# Side-chain swaps in a nanobody directed at an HD domain-containing protein

The target is a bacterial HD domain-containing protein.

Target sequence: MWSSLGKMIKNMSNQPLKKLVTDLYRRNKASLMKLPASLNMHYPYRSGYLEHILSMAKTGLRLAPHYNADSDLLLAGILLHGIGKVPELGDELVPDYSDEGHFIGHTVLGRDMVRESAAIIKDFPSDILSELEHMILCHEGAFESRFRSRPRTKEALLLQLLDNFDAKVAMFDRILREDSEEGDWTSRRNYFGTHLRKKPTDDDD

Starting nanobody, numbered sequentially along the chain: DVQLQASGGGSVQAGGSLRLSCVASQNIYGIILAGWYRQVPGSQRERVALIYRDITNYAGSVEGRFTISRDNAKNSIYLQMNNLKPEDSAVYYCRAFRFQIYWGQGTQVTVSS

Computed backbone of the complex, before any changes:
């Protein structure tokens, strides 16, 4: 997983974005390799975060040219949208919310990490920074009230939809793998609140 | 890359005051989140106070008695501890977050009854 992400980062054309992602991933490698994507929903296991990120990145690199989106910006957004989970979930062997996670949340923490890391990169383009911050802040609707968390760029929209798409399919697959119900349908005690169709196995005859 | 130096611990009678200081080894602007934690032997570290920009948060056991502050010009984070109780005796650690998490070395606080 780590080497695959490294190859994708190496192939980026936008040098400021490449530098930003490289710096943040190097500084946080040990934590990123341990993180779940969530505590109990999609990818809730060790290294689940990087598995989720890699899955999104593979799909996103196909979506960007198809929809005439900026591939490097979308990839940077994918790689960085959850970087705030590093301080949010702590560095313990069994992940749990840190106090920072309870008070601030990974969306705001991640935006701040990106802003601070960009500030030490010489001549980082301010428009690229603003677009990336927007992607991070609206990928889960991190702010409430009258300030919108709705995507206002194509790349922000793609990131939000892709994050949700990948998470839901992963949760669906996990429910099917973990189901103990007999027959062609799962228990309805799951995130989706309904019986899910199991794929047929080979009949034993 | 960033080192935190905590100081200001010591022994004090119940009801007394101490001020802890945490100084960053290099000038860093943009510490996103800072805080103080404490640990008694055999227990996990527990949050005492956090500061994010101008928003502060305190553990219920210290609220109203402790005040966290920061001075960005001096790269310092402070914990003013008033009306100290024997239960406050612990090793106190500062924590800062910018690009990653940094911990300071502890400073011992001992409150005698």
């Amino acid at each position: 997983m780590w080497s695959s992400l490294g190859k994708m980062i190496k192939n980026m054309s936008n040098q400021p974005l490449k530098k930003l992602v490289t710096d943040l991933y190097r500084r946080n490698k040990a934590s990123l390799m341990k993180l779940p994507a969530s505590l109990n929903m999609h990818y809730p296991y060790r290294s689940g975060y990087l598995e989720h990120i890699l899955s999104m990145a593979k799909t996103g690199l196909r979506l960007a040219p198809h929809y005439n989106a900026d591939s490097d910006l979308l990839l940077a957004g994918i790689l960085l949208h959850g970087i705030g989970k590093v301080p949010e979930l702590g560095d313990e062997l069994v992940p749990d919310y840190s106090d920072e996670g309870h008070f601030i949340g990974h969306t705001v923490l991640g935006r701040d990490m990106v802003r601070e890391s960009a500030a030490i990169i010489k001549d980082f383009p301010s428009d690229i920074l603003s677009e990336l911050e927007h992607m991070i802040l609206c990928h889960e609707g991190a702010f409430e009230s009258r300030f919108r968390s709705r995507p206002r760029t194509k790349e922000a929209l793609l990131l939000q939809l892709l994050d949700n798409f990948d998470a839901k399919v992963a949760m669906f697959d996990r429910i099917l793998r973990e189901d103990s119900e007999e027959g062609d349908w799962t228990s309805r005690r799951n995130y989706f609140g309904t019986h899910l169709r199991k794929k047929p196995t080979d009949d034993d005859d | 890359d960033v080192q935190l130096q905590a100081s200001g611990g010591g022994s004090v009678q119940a009801g007394g005051s101490l001020r802890l200081s945490c100084v960053a080894s290099q000038n860093i602007y943009g510490i996103i989140l800072a805080g103080w934690y404490r640990q008694v032997p055999g227990s996990q570290r527990e949050r005492v106070a956090l500061i994010y920009r101008d928003i502060t948060n305190y553990a219920g056991s210290v609220e109203g008695r402790f005040t966290i502050s920061r001075d960005n010009a001096k790269n310092s984070i402070y914990l003013q501890m008033n009306n100290l109780k024997p239960e406050d005796s612990a090793v106190y650690y500062c924590r800062a977050f910018r690009f990653q998490i940094y911990w300071g070395q502890g400073t011992q606080v001992t409150v005698s009854s």

All structures and binding effects described here are computed, and none is measured.

## CDR3 and the target helices

The first round examines two binder swaps, Arg98 to His and Phe99 to Asp. Arg98 forms a salt bridge with target Glu116, while Phe99 lies against target Arg27, Glu116, Ser117 and Ile120 and hydrogen-bonds through its backbone to Asn28. Predicted binding is diminished, and the starting design remains the parent sequence. No reliable bound structure emerges, perhaps because the pair removes a positive charge and adds a negative one beside Glu116.

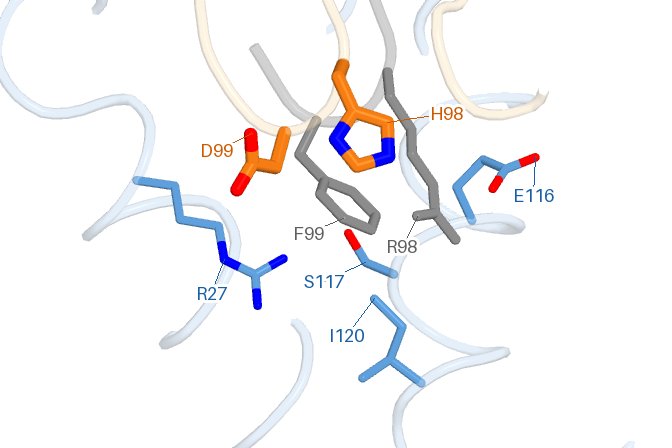
Phe99 to Asp and Arg98 to His (old side chains gray, new orange) beside target Arg27, Glu116, Ser117 and Ile120 (blue). Throughout, dashed lines are the polar contacts of just the one model drawn; a bond that most other predictions lack is treated as absent in the text.

The next round combines binder Arg95 to Gln, Phe97 to Tyr and Phe99 to His. Arg95 pairs with target Glu100, Phe97 rests on target Pro87 and Met113, and Phe99 sits by Ile120. Predicted recognition is poorer, so the parent stays. The placement is uncertain, but losing a salt bridge while making two hydrophobic side chains more polar is a plausible cost.

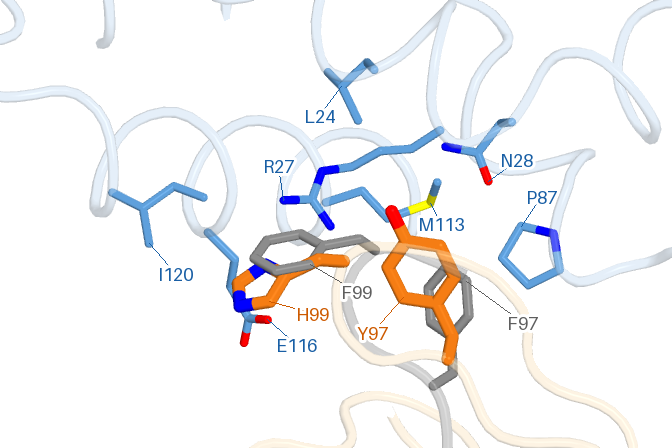
Phe99 to His and Phe97 to Tyr near target Arg27, Pro87, Met113 and Ile120.

## Where CDR1 and CDR2 join the interface

Binder Leu33, which touches target Glu100, is swapped to Met, and Phe97, on target Pro87 and Met113, to Trp. The computed consequence is weakened binding, and neither swap is kept. The complex is poorly defined, so crowding by the larger indole ring is only a conjecture.

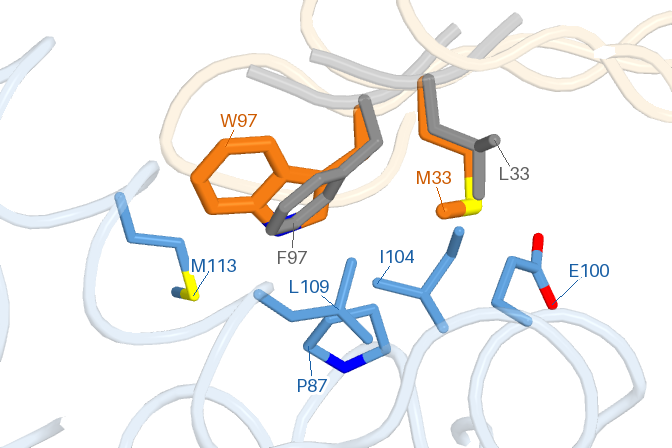
Phe97 to Trp and Leu33 to Met near target Pro87, Glu100 and Met113.

Binder Leu33 to Phe, Tyr52 to Leu and Phe99 to Tyr follow. Leu33 and Phe99 lie by target Glu100 and Ile120 respectively, while Tyr52 contacts target Ile104 and Asp112, hydrogen-bonding to the latter. Against the parent sequence, these swaps lower predicted affinity and are dropped. No dependable pose results, though leucine cannot supply the side-chain hydrogen bond to Asp112, which may contribute.

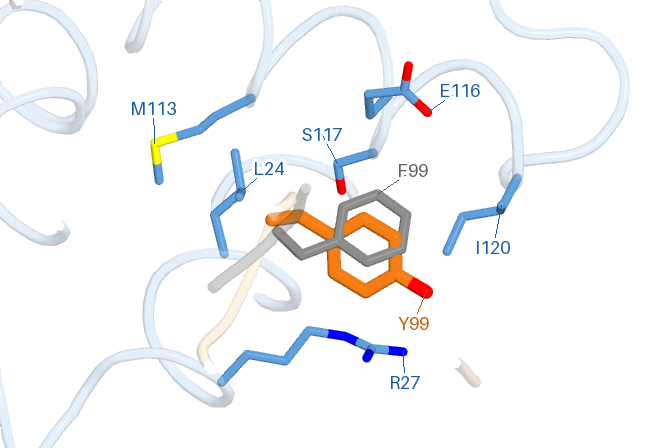
Phe99 to Tyr among target Leu24, Arg27, Glu116 and Ile120.

Binder Ile32, lying across target Asp112, Met113 and Glu116, becomes Gln, while Phe99, between target Arg27 and Ile120, becomes Gly. Modelled binding is impaired, and the parent stands. The binder finds no settled position, possibly because glycine leaves a hydrophobic site empty and loosens the loop.

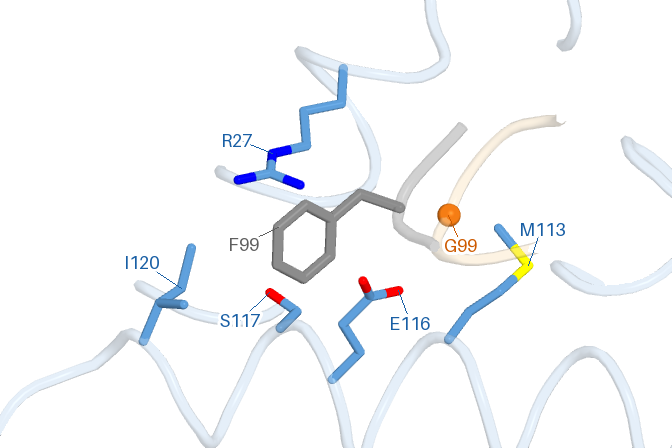
Phe99 to Gly beside target Arg27, Glu116, Ser117 and Ile120.

Here binder Leu33 to Ala and Arg53 to Asp are examined. Leu33 meets target Glu100, and Arg53 bridges to target Asp112 while lying near the like-charged Arg111. Predicted binding is diminished, and the pair is set aside. With no trustworthy structure, lost packing and repulsion from Asp112 both remain possible causes.

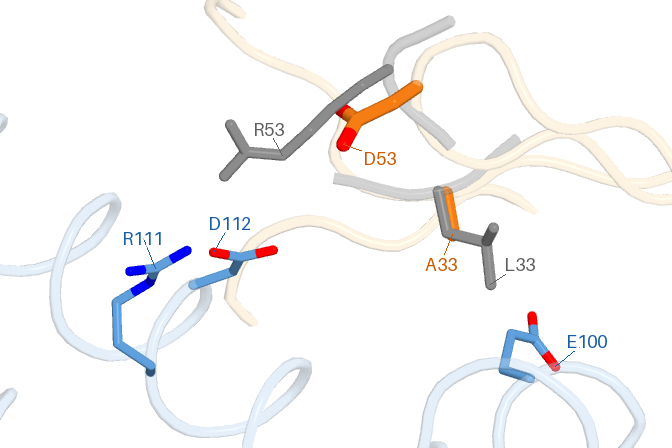
Leu33 to Ala and Arg53 to Asp near target Glu100, Arg111 and Asp112.

Binder Ile32 to Ala and Phe97 to Tyr alter two residues that both touch target Met113. Predicted recognition is essentially intact, and the parent is retained. Ala32 makes no lasting contact, while Tyr97 stays on target Pro87 and Met113 and adds a hydrogen bond to Asn28. The pose shifts, bringing binder Leu33 onto Pro87 and breaking the salt bridge from binder Asp1 to target Arg27. Gains and losses may roughly cancel.

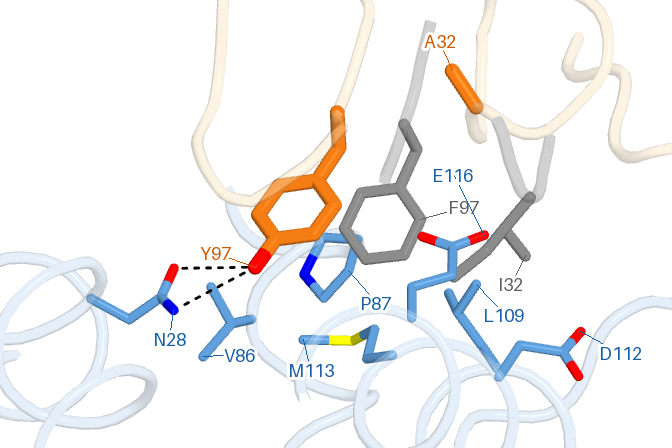
Phe97 to Tyr and Ile32 to Ala near target Asn28, Pro87, Met113 and Glu116.

Binder Tyr52 to Val and Arg98 to Thr replace the partners of target Asp112 and Glu116. The expected consequence is weakened binding, leaving the parent in place. The bound arrangement is unresolved, but both replacements are probably too short to reach these acidic residues.

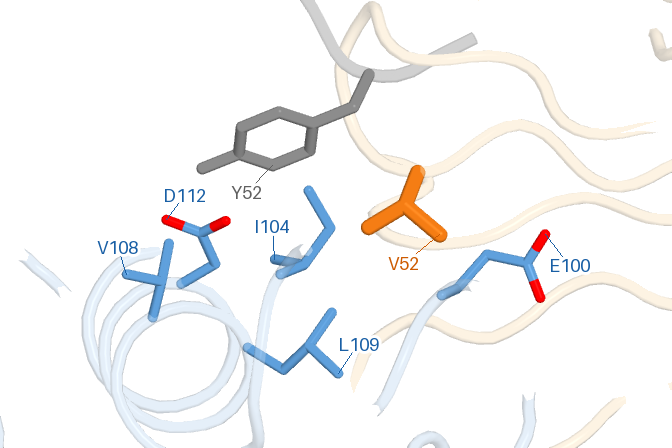
Tyr52 to Val near target Ile104, Leu109 and Asp112.

## The Arg27 side and the Phe103 patch

This round joins binder Arg95 to Gly, Phe99 to Tyr and Tyr102 to Arg. Arg95 pairs with target Glu100, Phe99 leans on target Arg27, and Tyr102 only grazes it. Relative to the parent, computed affinity falls, and the swaps are discarded. No convincing complex forms, perhaps owing to the lost salt bridge or the added positive charge near Arg27.

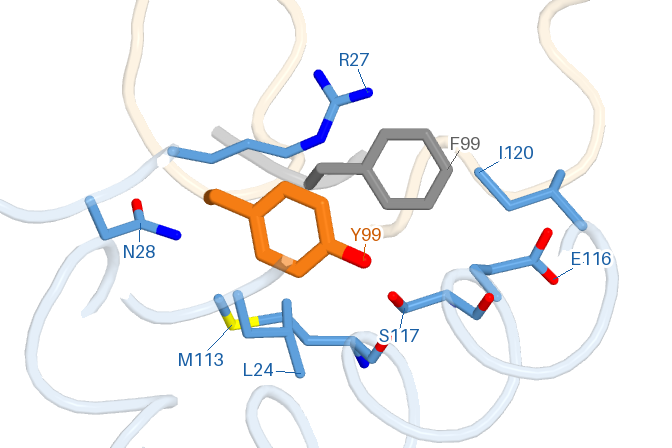
Phe99 to Tyr, overlaid on the parent's pose, with target Arg27, Asn28, Glu116 and Ile120.

Binder Ile55, which has no persistent target contact, is swapped to Leu, as is Phe99, by target Arg27 and Ile120. Predicted binding is greatly improved, and this variant becomes the parent sequence. Leu55 reaches target Phe103. Leu99 keeps target Arg27, Glu116, Ser117 and the backbone bond to Asn28, though not Ile120, and binder Ile101 now meets target Val86. A smaller hydrophobe may seat CDR3 better while Leu55 covers an aromatic surface, but their shares cannot be separated.

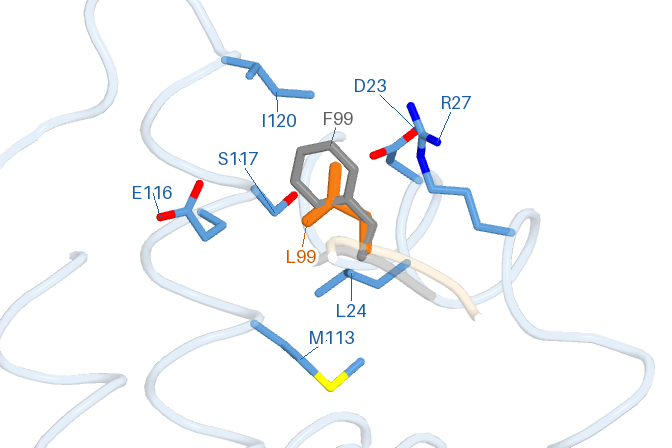
Phe99 to Leu among target Leu24, Arg27, Glu116 and Ser117.

## The Asp112 and Glu116 face

Binder Ile32 to Leu and Tyr52 to Lys are examined next. Ile32 spans target Asp112, Met113 and Glu116, and Tyr52 now covers target Phe103, Ile104 and Leu109 while bonding to Asp112. Predicted binding is diminished, so the parent holds. Leu32 keeps the same partners, and Lys52 keeps the hydrophobic ones and forms a salt bridge with Asp112. These contacts do not explain the loss, although a flexible lysine may fill the site less well than a ring.

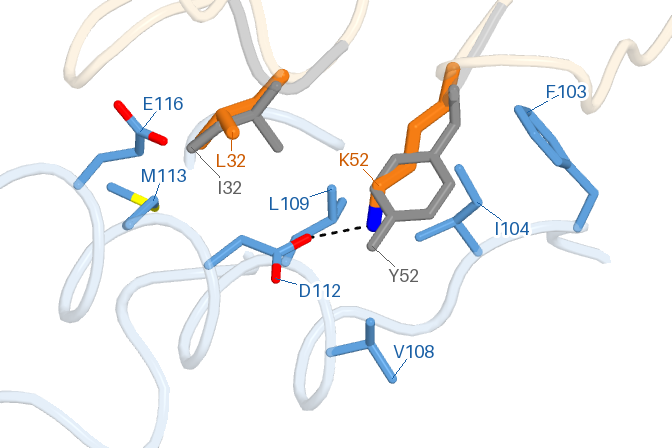
Tyr52 to Lys and Ile32 to Leu near target Phe103, Ile104, Asp112 and Met113.

Binder Gly30, which merely brushes target Glu116, becomes Arg, and Arg98, the salt-bridge partner of Glu116, becomes Tyr. Modelled recognition is better, and both swaps pass into the parent. Arg30 takes over the salt bridge, Tyr98 rests against Glu116, and binder Leu99 gains target Met113. The charge pairing apparently can come from CDR1, freeing position 98 for packing.

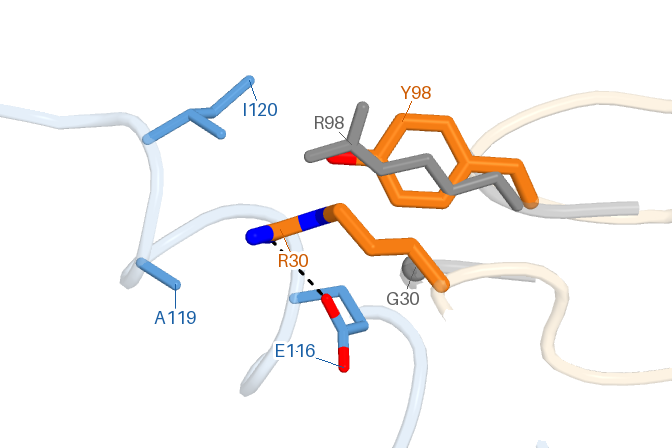
Arg98 to Tyr and Gly30 to Arg near target Glu116, Ala119 and Ile120.

## The surface around Pro87 and Met113

Binder Ile32 to Phe, Gln100 to Trp and Ile101 to Tyr come together. Ile32 lies on target Met113 and its acidic neighbors, Gln100 hydrogen-bonds to target Arg27, and Ile101 touches target Val86. The predicted consequence is greatly weakened binding, and none is kept. No credible pose remains, suggesting that the interface cannot take so much aromatic bulk at once.

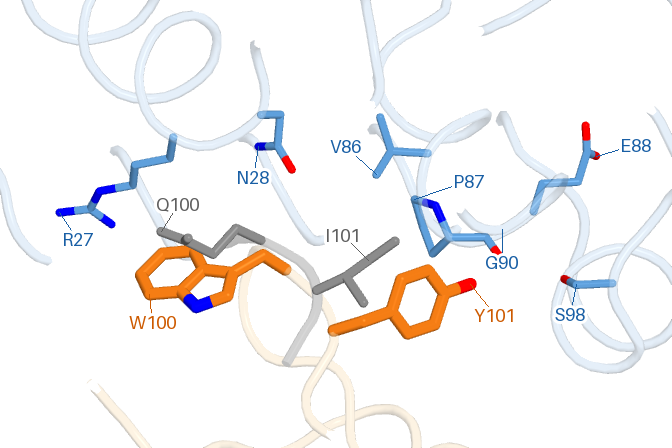
Ile101 to Tyr and Gln100 to Trp near target Arg27, Asn28, Val86 and Pro87.

Binder Phe97, on target Pro87 and Met113, is swapped to Tyr, as is Leu99, which contacts target Leu24, Arg27, Met113, Glu116 and Ser117. With the parent as baseline, predicted affinity drops sharply, and the variant is abandoned. Tyr97 again bonds to target Asn28, but Tyr99 gives up Leu24, Met113 and Ser117 while reaching Ile120. Binder Tyr98 leaves Glu116, and Gln100 loses its bond to Arg27. Since Tyr97 was tolerated alongside Ala32, Tyr99 is the likelier cause, perhaps displacing the loop.

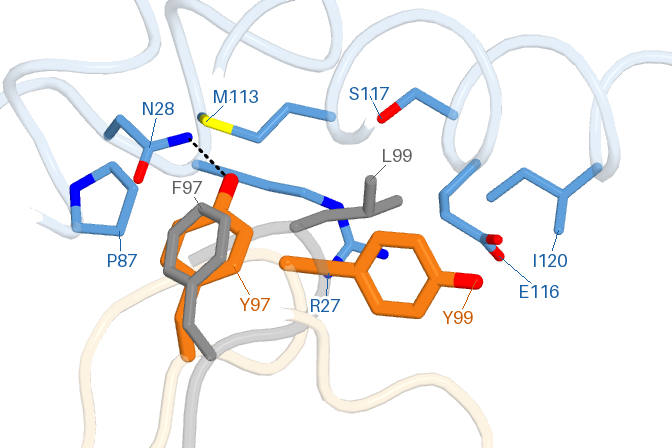
Leu99 to Tyr and Phe97 to Tyr near target Arg27, Asn28, Pro87 and Ile120.

Binder Ile32 to Met and Leu33 to Phe alter neighbors that touch target Asp112, Met113 and Glu116, and target Pro87 and Phe103, respectively. Computed binding is severely impaired, and the parent is unchanged. Met32 loses Met113, and Phe33 moves to target Glu100, Ile104 and Leu109. Binder Leu50 and Tyr52 come off Phe103, while binder Gln44 gains target Pro95 and binder Trp103 gains target Asp91. The ring may push the nanobody off the Phe103 patch, a loss that the new contacts seem unable to offset.

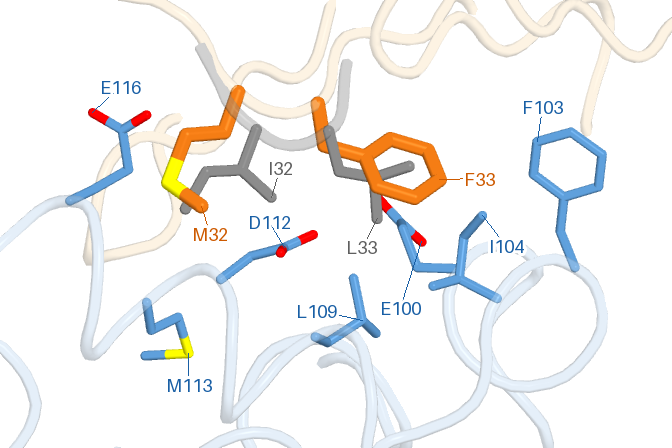
Leu33 to Phe and Ile32 to Met near target Glu100, Phe103, Leu109 and Met113.

Binder Arg53 to Lys, Phe97 to Leu and Ile101 to Val are examined together. Arg53 sits by target Arg111 and Asp112, Phe97 on target Pro87 and Met113, and Ile101 on target Val86. Predicted binding is enhanced, and all are carried forward. Lys53 has no stable contact, shedding both attraction and repulsion. Leu97 adds target Leu109, and Val101 moves to Pro87. Binder Tyr29 and Arg30 gain packing on target Ile120 and Glu116 respectively, whereas Tyr98 loses Glu116 and Leu99 loses Leu24 and Met113. Smaller side chains may fit more closely, though no single swap can be credited.

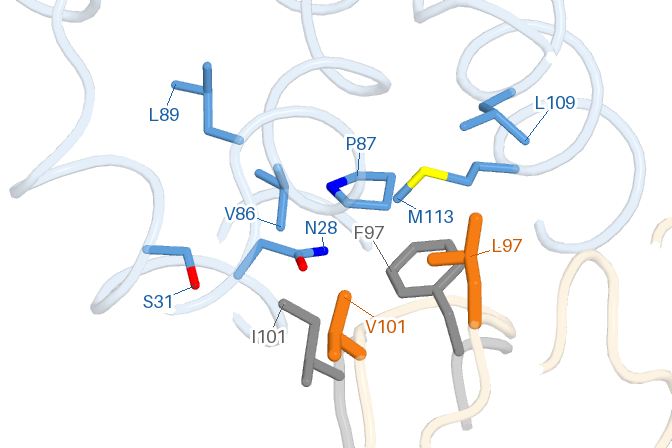
Phe97 to Leu and Ile101 to Val near target Val86, Pro87, Leu109 and Met113.

## The interface as a whole

This variant is the best overall, with a confidently modelled interface and far stronger predicted binding than the start. It carries Arg30, Lys53, Leu55, Leu97, Tyr98, Leu99 and Val101.

Final sequence: DVQLQASGGGSVQAGGSLRLSCVASQNIYRIILAGWYRQVPGSQRERVALIYKDLTNYAGSVEGRFTISRDNAKNSIYLQMNNLKPEDSAVYYCRALYLQVYWGQGTQVTVSS

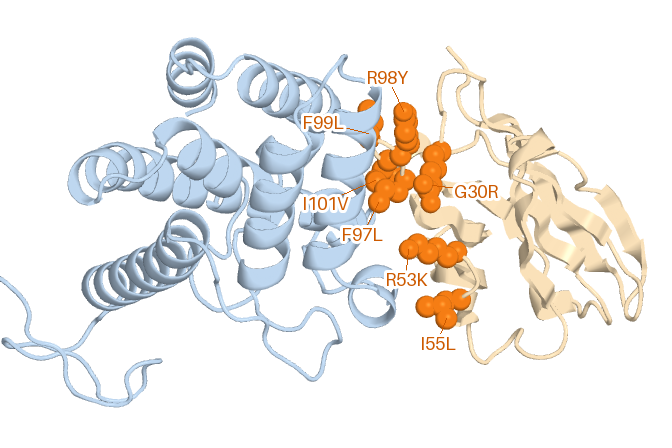
The whole final complex, with the target pale blue, the binder pale orange and the changed side chains as orange spheres.

The predictions favor compact aliphatic side chains in CDR3: Leu97 on target Pro87, Leu109 and Met113, Val101 on Pro87, and Leu99 between target Arg27 and Ile120, its backbone bonded to Asn28. They also favor covering target Phe103 with binder Leu33, Leu50, Tyr52, Leu55 and Asn57. On the acidic face, the preferred arrangement has binder Tyr52 hydrogen-bonded to target Asp112, Arg30 paired with Glu116, and Ile32 across both. Binder Arg95, which ends up bonded to the backbone of target Pro87, appears worth keeping, whereas the salt bridge from position 53 seems dispensable.

Because every round combines swaps, the cautions are inferences. The predictions disfavor aromatic bulk at binder positions 32 and 33, polar residues, glycine or tyrosine at 99, replacement of Tyr52, and negative charge facing target Asp112 or Glu116.